# Refining an antibody Fv against a tRNA-editing protein

One glutamate stands out on the surface of the Proline--tRNA ligase editing protein from an unclassified member of the Pelagibacteraceae, because both chains of the starting antibody meet there. Proteins of this family are known for removing wrongly attached amino acids from tRNA. The structures and outcomes below are all computed, drawn from a model's own judgement of the interface; nothing was measured.

Target: MSINSVTKHLSEIAPDLIVIEHEKETASAEEAAEVHGVYVGQIVKTMALVVEDPILVMIAGDMKLDNKKYKTTFNKKAKMLNPEDTMKITSHPVGGVCPFGLPEKLKIYADISLNDYEKVIPAAGSRNSSVIVDRARLISLLDAKIIDVSVKK

Starting Fv: VH: EVQLLESGPELVRLGASVKVSCKASGYTFIYSLIYWVKQSHGKSLEWIGYINVLIGFTSYNQKFKGKATLTVDKSSSTAFMHLNSLTSEDSAVYYCARRLIIGVDSNVIRYWGQGTSVTVSS VL: DIVMTQAAPSVPVTPGESVSISCRSSKSVKKLSGKYLLYWFLQRPGQSPQLLIYRASNRFSGVPDRFSGSGSGTAFTLRISKVEAEDVGVYYCMQKSELSVTFGGGTKLDVK

That glutamate is E34. It belongs to a helical stretch that also carries E30, E31, V35 and H36. In the starting model, the side chain of VH R99 hydrogen-bonded to the backbone of E34 and V35, VL K96 formed a salt bridge with E34, and VL L32 lay against E30, E31 and E34. Around this acidic patch were greasier surfaces: I20 on one loop, G37, V38 and Y39 on another, and I121 and I132 near K119. Antibody residues are numbered sequentially along each chain. Each candidate was compared with the reference, the best design so far, which at first was the starting Fv.

## 1. VH Y31L and VH R99G

This candidate carried two substitutions. Y31, in CDR-H1, rested its aromatic ring on the target's I20. R99, in CDR-H3, used its side chain to hydrogen-bond to the backbone of E34 and V35.

The verdict on Y31L with R99G was much reduced predicted binding, and the reference stayed as it was. The model could not settle on a placement for the complex, so there were no new contacts to interpret. Glycine has no side chain with which to replace arginine's hydrogen bonds, which probably contributed, but the pair was tested together and the loss cannot be divided between them.

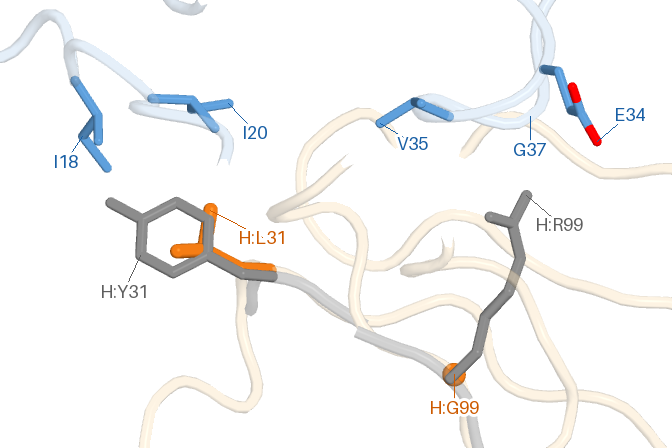
VH Y31L and R99G near target residues I20, E34 and V35, with the old side chains in gray, the new ones in orange and the target's residues in blue. The close-ups each come from a single predicted structure, whose polar contacts are dashed; the description keeps to bonds found in a majority of the models.

## 2. VH L33I and VL L32I

Both substitutions exchanged leucine for isoleucine, an isomer of the same size branched closer to the backbone. VH L33, in CDR-H1, packed against the target's H36. VL L32, in CDR-L1, lay along E30, E31 and E34.

In silico, the affinity of the L33I and L32I variant improved over the starting design, and this candidate became the new reference. VH I33 still packed against H36, while VL I32 kept E31 and E34 but no longer reached E30. The contacts therefore do not explain the gain. A better fit of the branched side chains is possible, though this candidate alone could not show which chain was responsible.

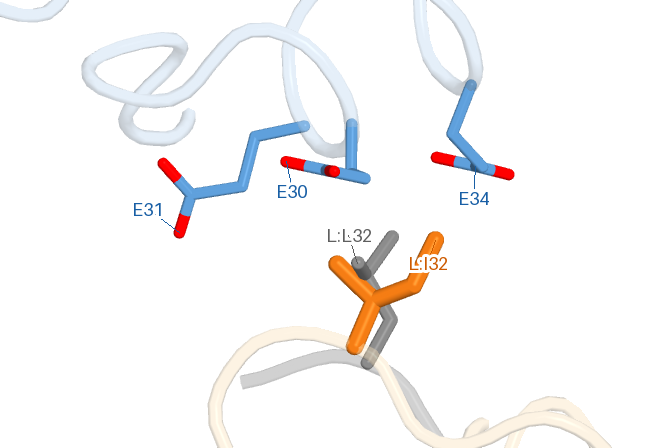
VL L32I beside target residues E30, E31 and E34.

## 3. VH Y50F

Y50, in CDR-H2, did two things at the target's G37: its ring packed on the glycine, and its side chain hydrogen-bonded to the glycine's backbone. Phenylalanine keeps the ring but lacks the hydroxyl.

Following Y50F, predicted binding to the target was greatly reduced, and the reference was retained. The model offered no dependable placement for the new complex. Since the hydroxyl is the only group removed, the likely reason is the loss of its hydrogen bond, left unreplaced by a purely hydrophobic ring.

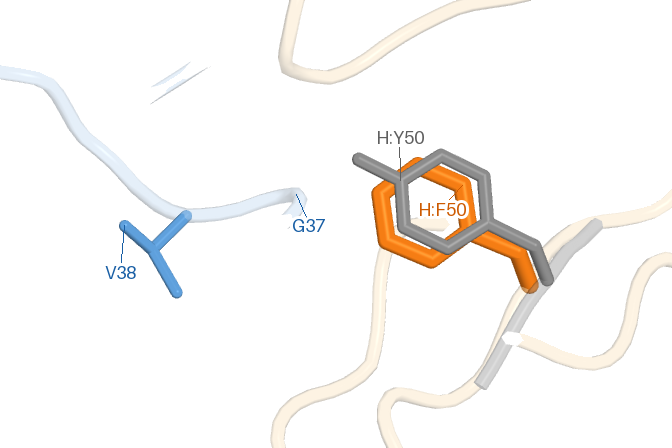
VH Y50F at target residues G37 and V38.

## 4. VH Y31F, I101T, I102E and N107I

Four VH substitutions were combined here. Y31 packed on the target's I20. I101 packed on I20 and V35, and its backbone hydrogen-bonded to H22. I102 made only marginal contact with I20 and E21, and N107 lay against K24 and V35.

Introducing the four together gave a large predicted decline in binding, so the reference did not change. F31 still covered I20 and also reached I18. T101 kept the backbone hydrogen bond to H22 but lost its packing, E102 remained marginal, and I107 touched K24 alone. New contacts from VH V104 to E23 and VL R55 to K24 did not rescue the design. The smaller, more polar T101 may have given up useful hydrophobic contact, but no single substitution can be blamed.

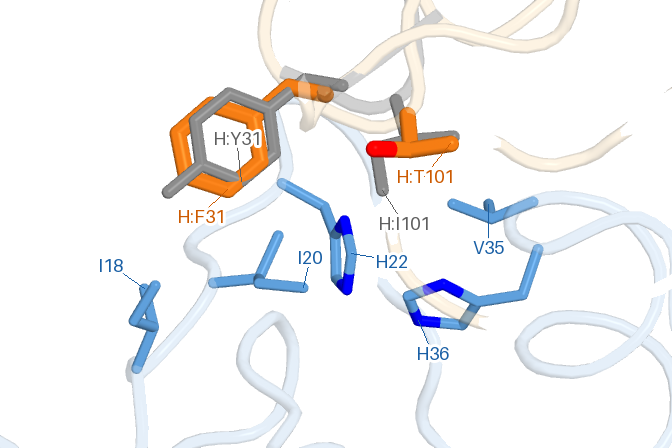
VH Y31F and I101T near target residues I18, I20, H22 and V35.

## 5. VL I32L

This substitution returned one position of the reference to its starting residue, while VH I33 stayed in place. I32 packed on the target's E31 and E34.

The verdict on I32L was reduced predicted binding, and the reference kept I32. L32 touched E30 as well as E31 and E34, so the candidate was predicted to be weaker despite reaching more residues. The contact pattern does not explain this. The comparison does isolate the light-chain position: with VH I33 present, isoleucine was preferred to leucine at VL 32.

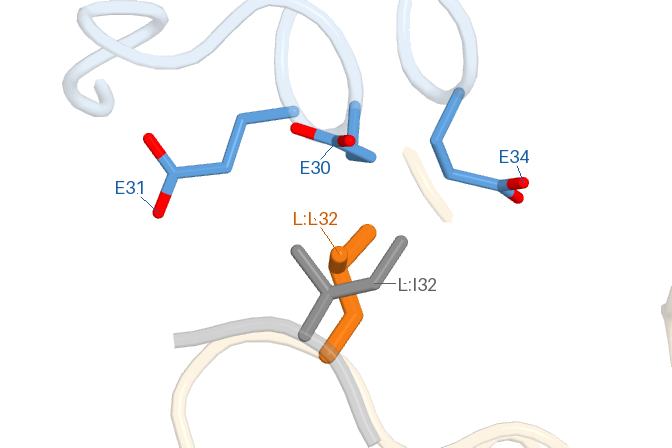
VL I32L beside target residues E30, E31 and E34.

## 6. VH Y31E

Here Y31 was tested alone. Its ring covered the target's I20, and glutamate put a negative charge in its place.

In silico, the Y31E variant's affinity declined sharply relative to the reference, which was kept. E31 made no lasting contact with the target. A charged side chain gains little from a hydrophobic neighbour such as I20, so the lost aromatic packing probably went uncompensated.

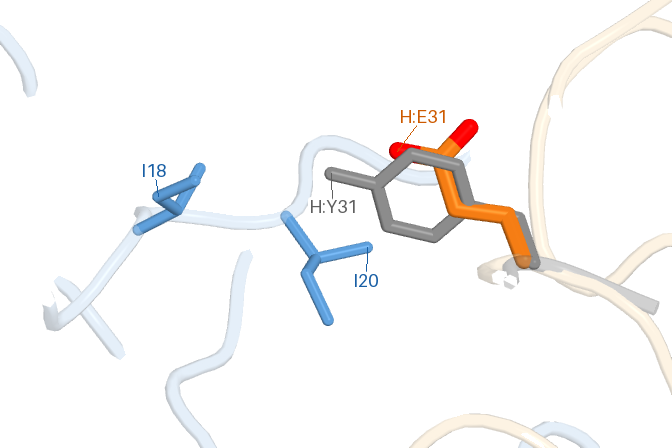
VH Y31E near target residues I18 and I20.

## 7. VH Y31L with VL I32P, R55Y and L99F

This candidate joined one heavy-chain substitution to three in the light chain. VH Y31 packed on the target's I20, VL I32 on E31 and E34, and VL L99 on V38 and Y39. VL R55 sat near K24, a residue of like charge.

Following these four substitutions, predicted binding was greatly reduced, and the reference stood. The model found no placement it could trust, so any relief from replacing R55 could not be judged. Proline restricts the backbone and may have disturbed CDR-L1, but the individual effects remain unresolved.

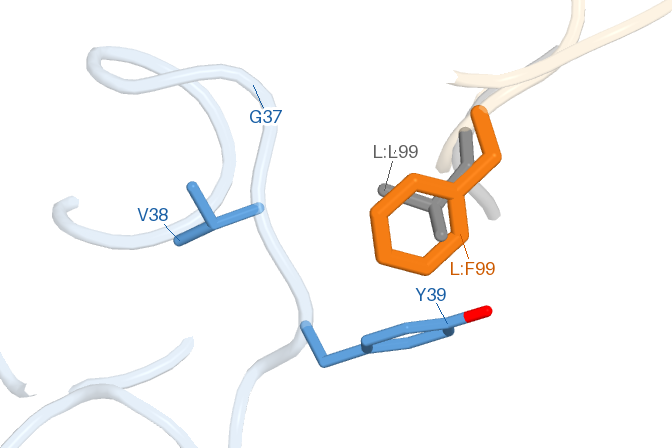
VL L99F near target residues G37, V38 and Y39.

## 8. VH I101L

I101, in CDR-H3, packed on the target's I20 and V35 while its backbone hydrogen-bonded to H22. Leucine matches it in size and hydrophobicity, differing only in where the side chain branches.

Introducing I101L gave a large predicted decline in binding, and I101 was retained. L101 kept the backbone hydrogen bond to H22 and the packing on V35, but lost I20. The likely lesson is one of shape: equal greasiness did not secure an equal fit.

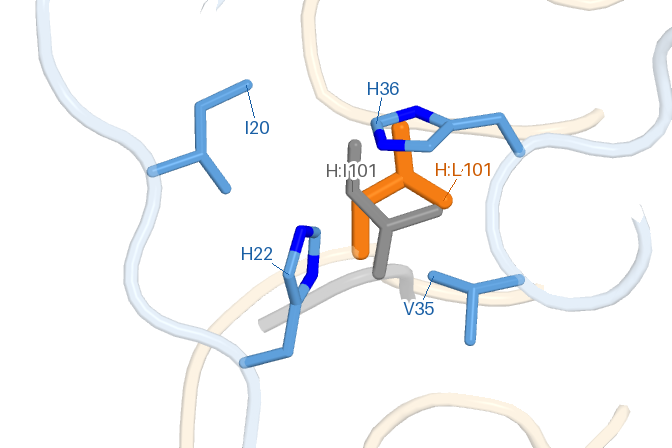
VH I101L among target residues I20, H22 and V35.

## 9. VH I102T

I102, the next residue along CDR-H3, barely met the target's I20 and E21. Threonine is smaller and brings a hydroxyl.

The verdict on I102T was improved predicted binding, and the candidate became the new reference. The side chain of T102 hydrogen-bonded to the backbone of E21. A polar contact in place of a marginal hydrophobic one is a plausible reason for the gain.

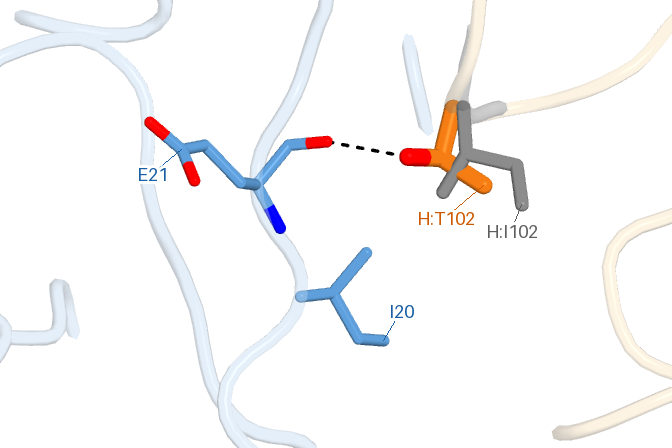
VH I102T near target residues I20 and E21.

## 10. VH F57Y, T102V and S106E with VL L99I

VH F57 packed on the target's G37, V38 and Y39. T102 held its side-chain hydrogen bond to the backbone of E21. S106 hydrogen-bonded to E23 through its backbone and made a further hydrogen bond to the same residue. VL L99 packed on V38 and Y39.

In silico, the affinity of this four-substitution variant fell far below that of the reference, which was kept. Y57 preserved all of F57's contacts, but V102 lost the hydrogen bond to E21 and I99 touched only Y39. E106 packed on H22 and E23, and its side chain hydrogen-bonded to the backbone of E23. Elsewhere, Y31 lost I20 and D105 lost its backbone hydrogen bond to E23. Valine cannot replace threonine's side-chain hydrogen bond, a probable part of the cost, but the shares cannot be separated.

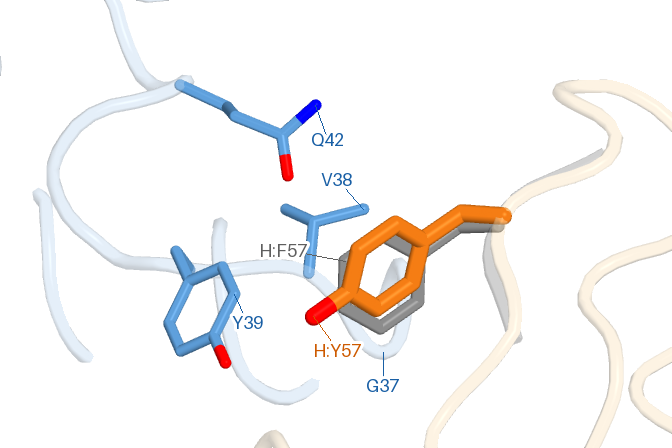
VH F57Y at target residues G37, V38 and Y39.

## 11. VH Y31L and VH R99G in the newer reference

The pair from the first candidate was tested again, now alongside VH I33, VH T102 and VL I32. Y31 still packed on the target's I20, and the side chain of R99 still hydrogen-bonded to the backbone of E34 and V35.

Following Y31L and R99G, predicted binding was again greatly reduced, and the reference was unchanged. Neither new residue held a lasting contact. S106 now packed on V35 and the side chain of N107 hydrogen-bonded to the backbone of E34, but the hydrogen bonds from T102 to E21 and from D105 to E23 disappeared. The smaller side chains probably left both anchor points empty, though R99G was still not isolated.

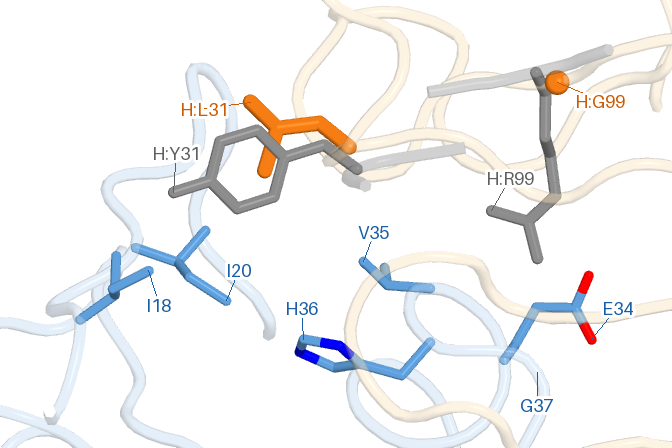
VH Y31L and R99G near target residues I20, E34 and V35 in the newer reference.

## 12. VH D105F

D105, in CDR-H3, hydrogen-bonded to the target's E23 through its backbone, even though its side chain lay near that residue's like charge. Phenylalanine removes the charge but adds a bulky ring.

Introducing D105F gave a large predicted decline in binding, so D105 stayed. F105 scarcely met E23, and S106 lost its hydrogen bond there, while VL R55 gained packing on K24. The bulk of the ring may have disturbed the loop, outweighing any benefit from removing the negative charge.

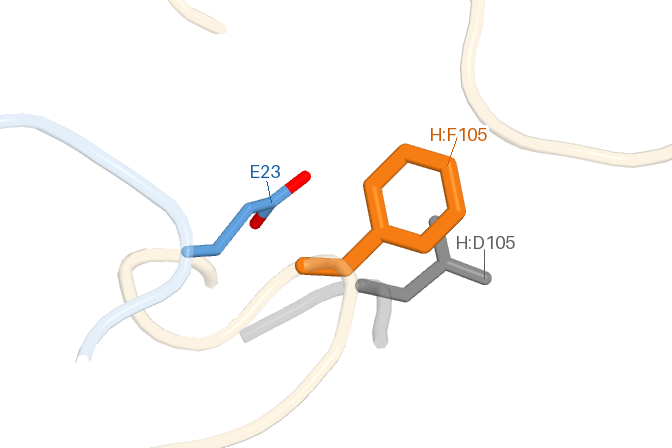
VH D105F near target residue E23.

## 13. VH I55D

I55, in CDR-H2, packed on the target's K119 and I132. Aspartate is shorter and negatively charged, which might seem suited to the lysine but not to the isoleucine.

The verdict on I55D was much reduced predicted binding, and the reference kept I55. No reliable placement emerged, so no salt bridge to K119 could be claimed. Putting a charge where a hydrophobic side chain had packed is the likely problem.

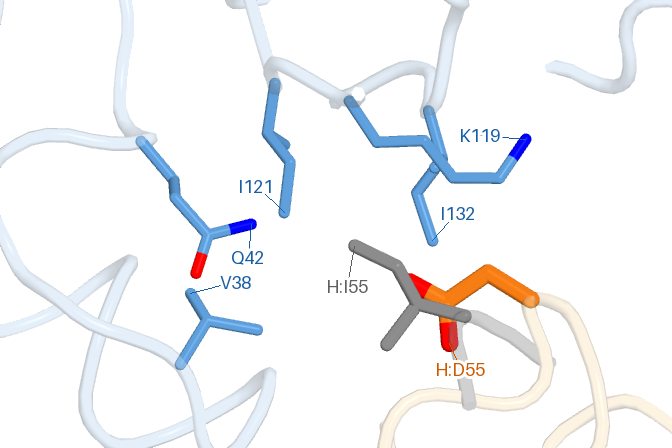
VH I55D near target residues K119, I121 and I132.

## 14. VH L54A, G103L, N107D and R110Q

L54 packed on the target's I132, G103 brushed E21 and E23, N107 packed on K24, and R110 had no lasting contact.

In silico, the affinity of this four-substitution variant improved over the reference, and the candidate took its place. A54, L103 and D107 made only slight contacts, with I132, E23 and E34 respectively, and Q110 made none. The neighbours changed more: I55 added I121, I101 added H22, and T102 formed a backbone-to-backbone hydrogen bond with E23. T102's bond to E21 and D105's to E23 were lost. Trimming L54 may have let I55 settle more deeply, but the gain belongs to the group.

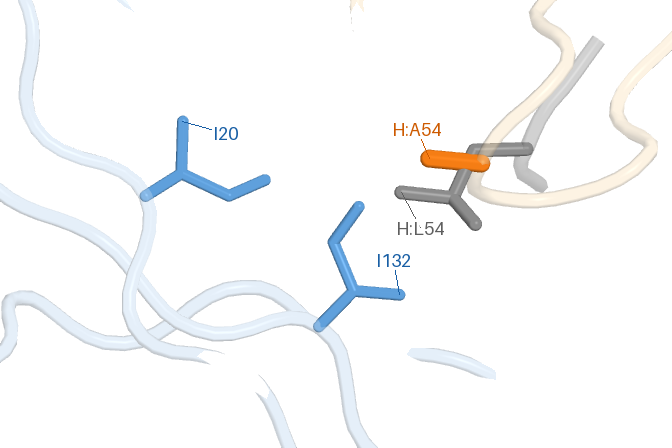
VH L54A near target residues I20 and I132.

## 15. VH F57W

F57 packed on the target's G37, V38 and Y39. Tryptophan is also aromatic, but larger.

Following F57W, predicted binding to the target was reduced, and the reference was kept. W57 packed only on Y39. The larger ring system probably fitted less well beside G37 and V38.

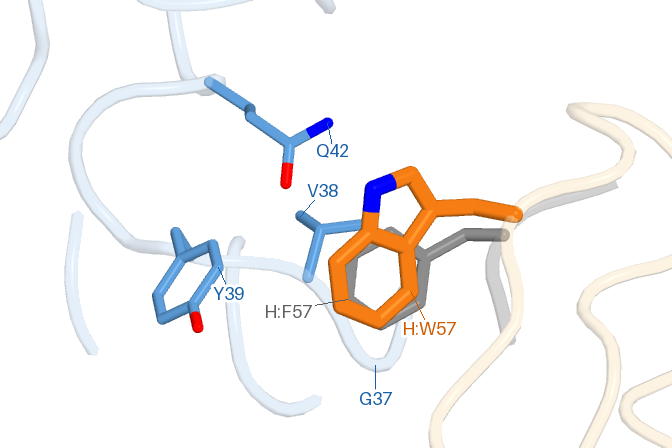
VH F57W at target residues G37, V38 and Y39.

## The overall best design

The best design was the candidate carrying L54A, G103L, N107D and R110Q on top of the earlier gains. Relative to the start it had VH L33I, L54A, I102T, G103L, N107D and R110Q, and VL L32I. Its predicted binding was far better than that of the starting Fv.

Final Fv: VH: EVQLLESGPELVRLGASVKVSCKASGYTFIYSIIYWVKQSHGKSLEWIGYINVAIGFTSYNQKFKGKATLTVDKSSSTAFMHLNSLTSEDSAVYYCARRLITLVDSDVIQYWGQGTSVTVSS VL: DIVMTQAAPSVPVTPGESVSISCRSSKSVKKISGKYLLYWFLQRPGQSPQLLIYRASNRFSGVPDRFSGSGSGTAFTLRISKVEAEDVGVYYCMQKSELSVTFGGGTKLDVK

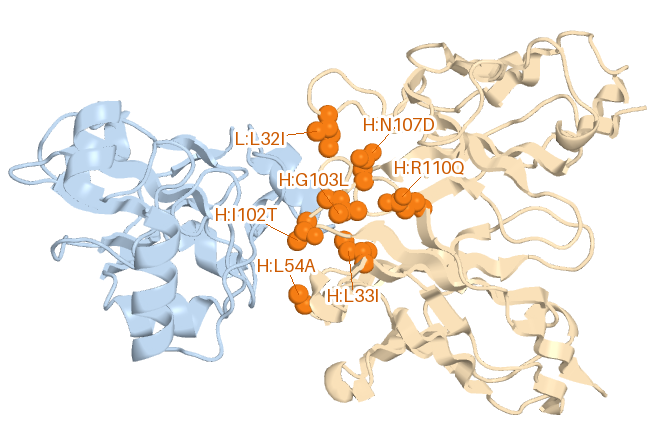
The whole final complex, with the target in pale blue, the binder in pale orange and the side chains that differ from the start shown as orange spheres.

## What this target wants from a binder

The predictions favor an aromatic side chain at VH 31 to cover I20. Glutamate failed there alone, and leucine failed only in combinations; phenylalanine kept the contact, but in a group that did poorly. At VH 50 they favor tyrosine, whose ring and hydroxyl both serve G37. At VH 57, phenylalanine suits the G37, V38 and Y39 surface better than tryptophan, while tyrosine remains unresolved.

Shape matters as much as greasiness. Isoleucine is favored over leucine at VH 101, beside I20 and V35, and at VL 32, beside E31 and E34. VH 55 calls for a hydrophobic residue near I121 and I132 rather than an acid. VH 102 gained from threonine's small polar side chain, though its hydrogen-bonding partner shifted in the final model.

Around the acidic patch, VL K96 offers E34 a complementary charge and VH R99 reaches the backbone of E34 and V35. K96 was never varied, and R99 was changed only together with Y31, so their importance is inferred from contacts. What the predictions advise against is a bulky ring at VH 105, charge against the isoleucines, and the loss of a side-chain hydrogen bond with nothing to replace it.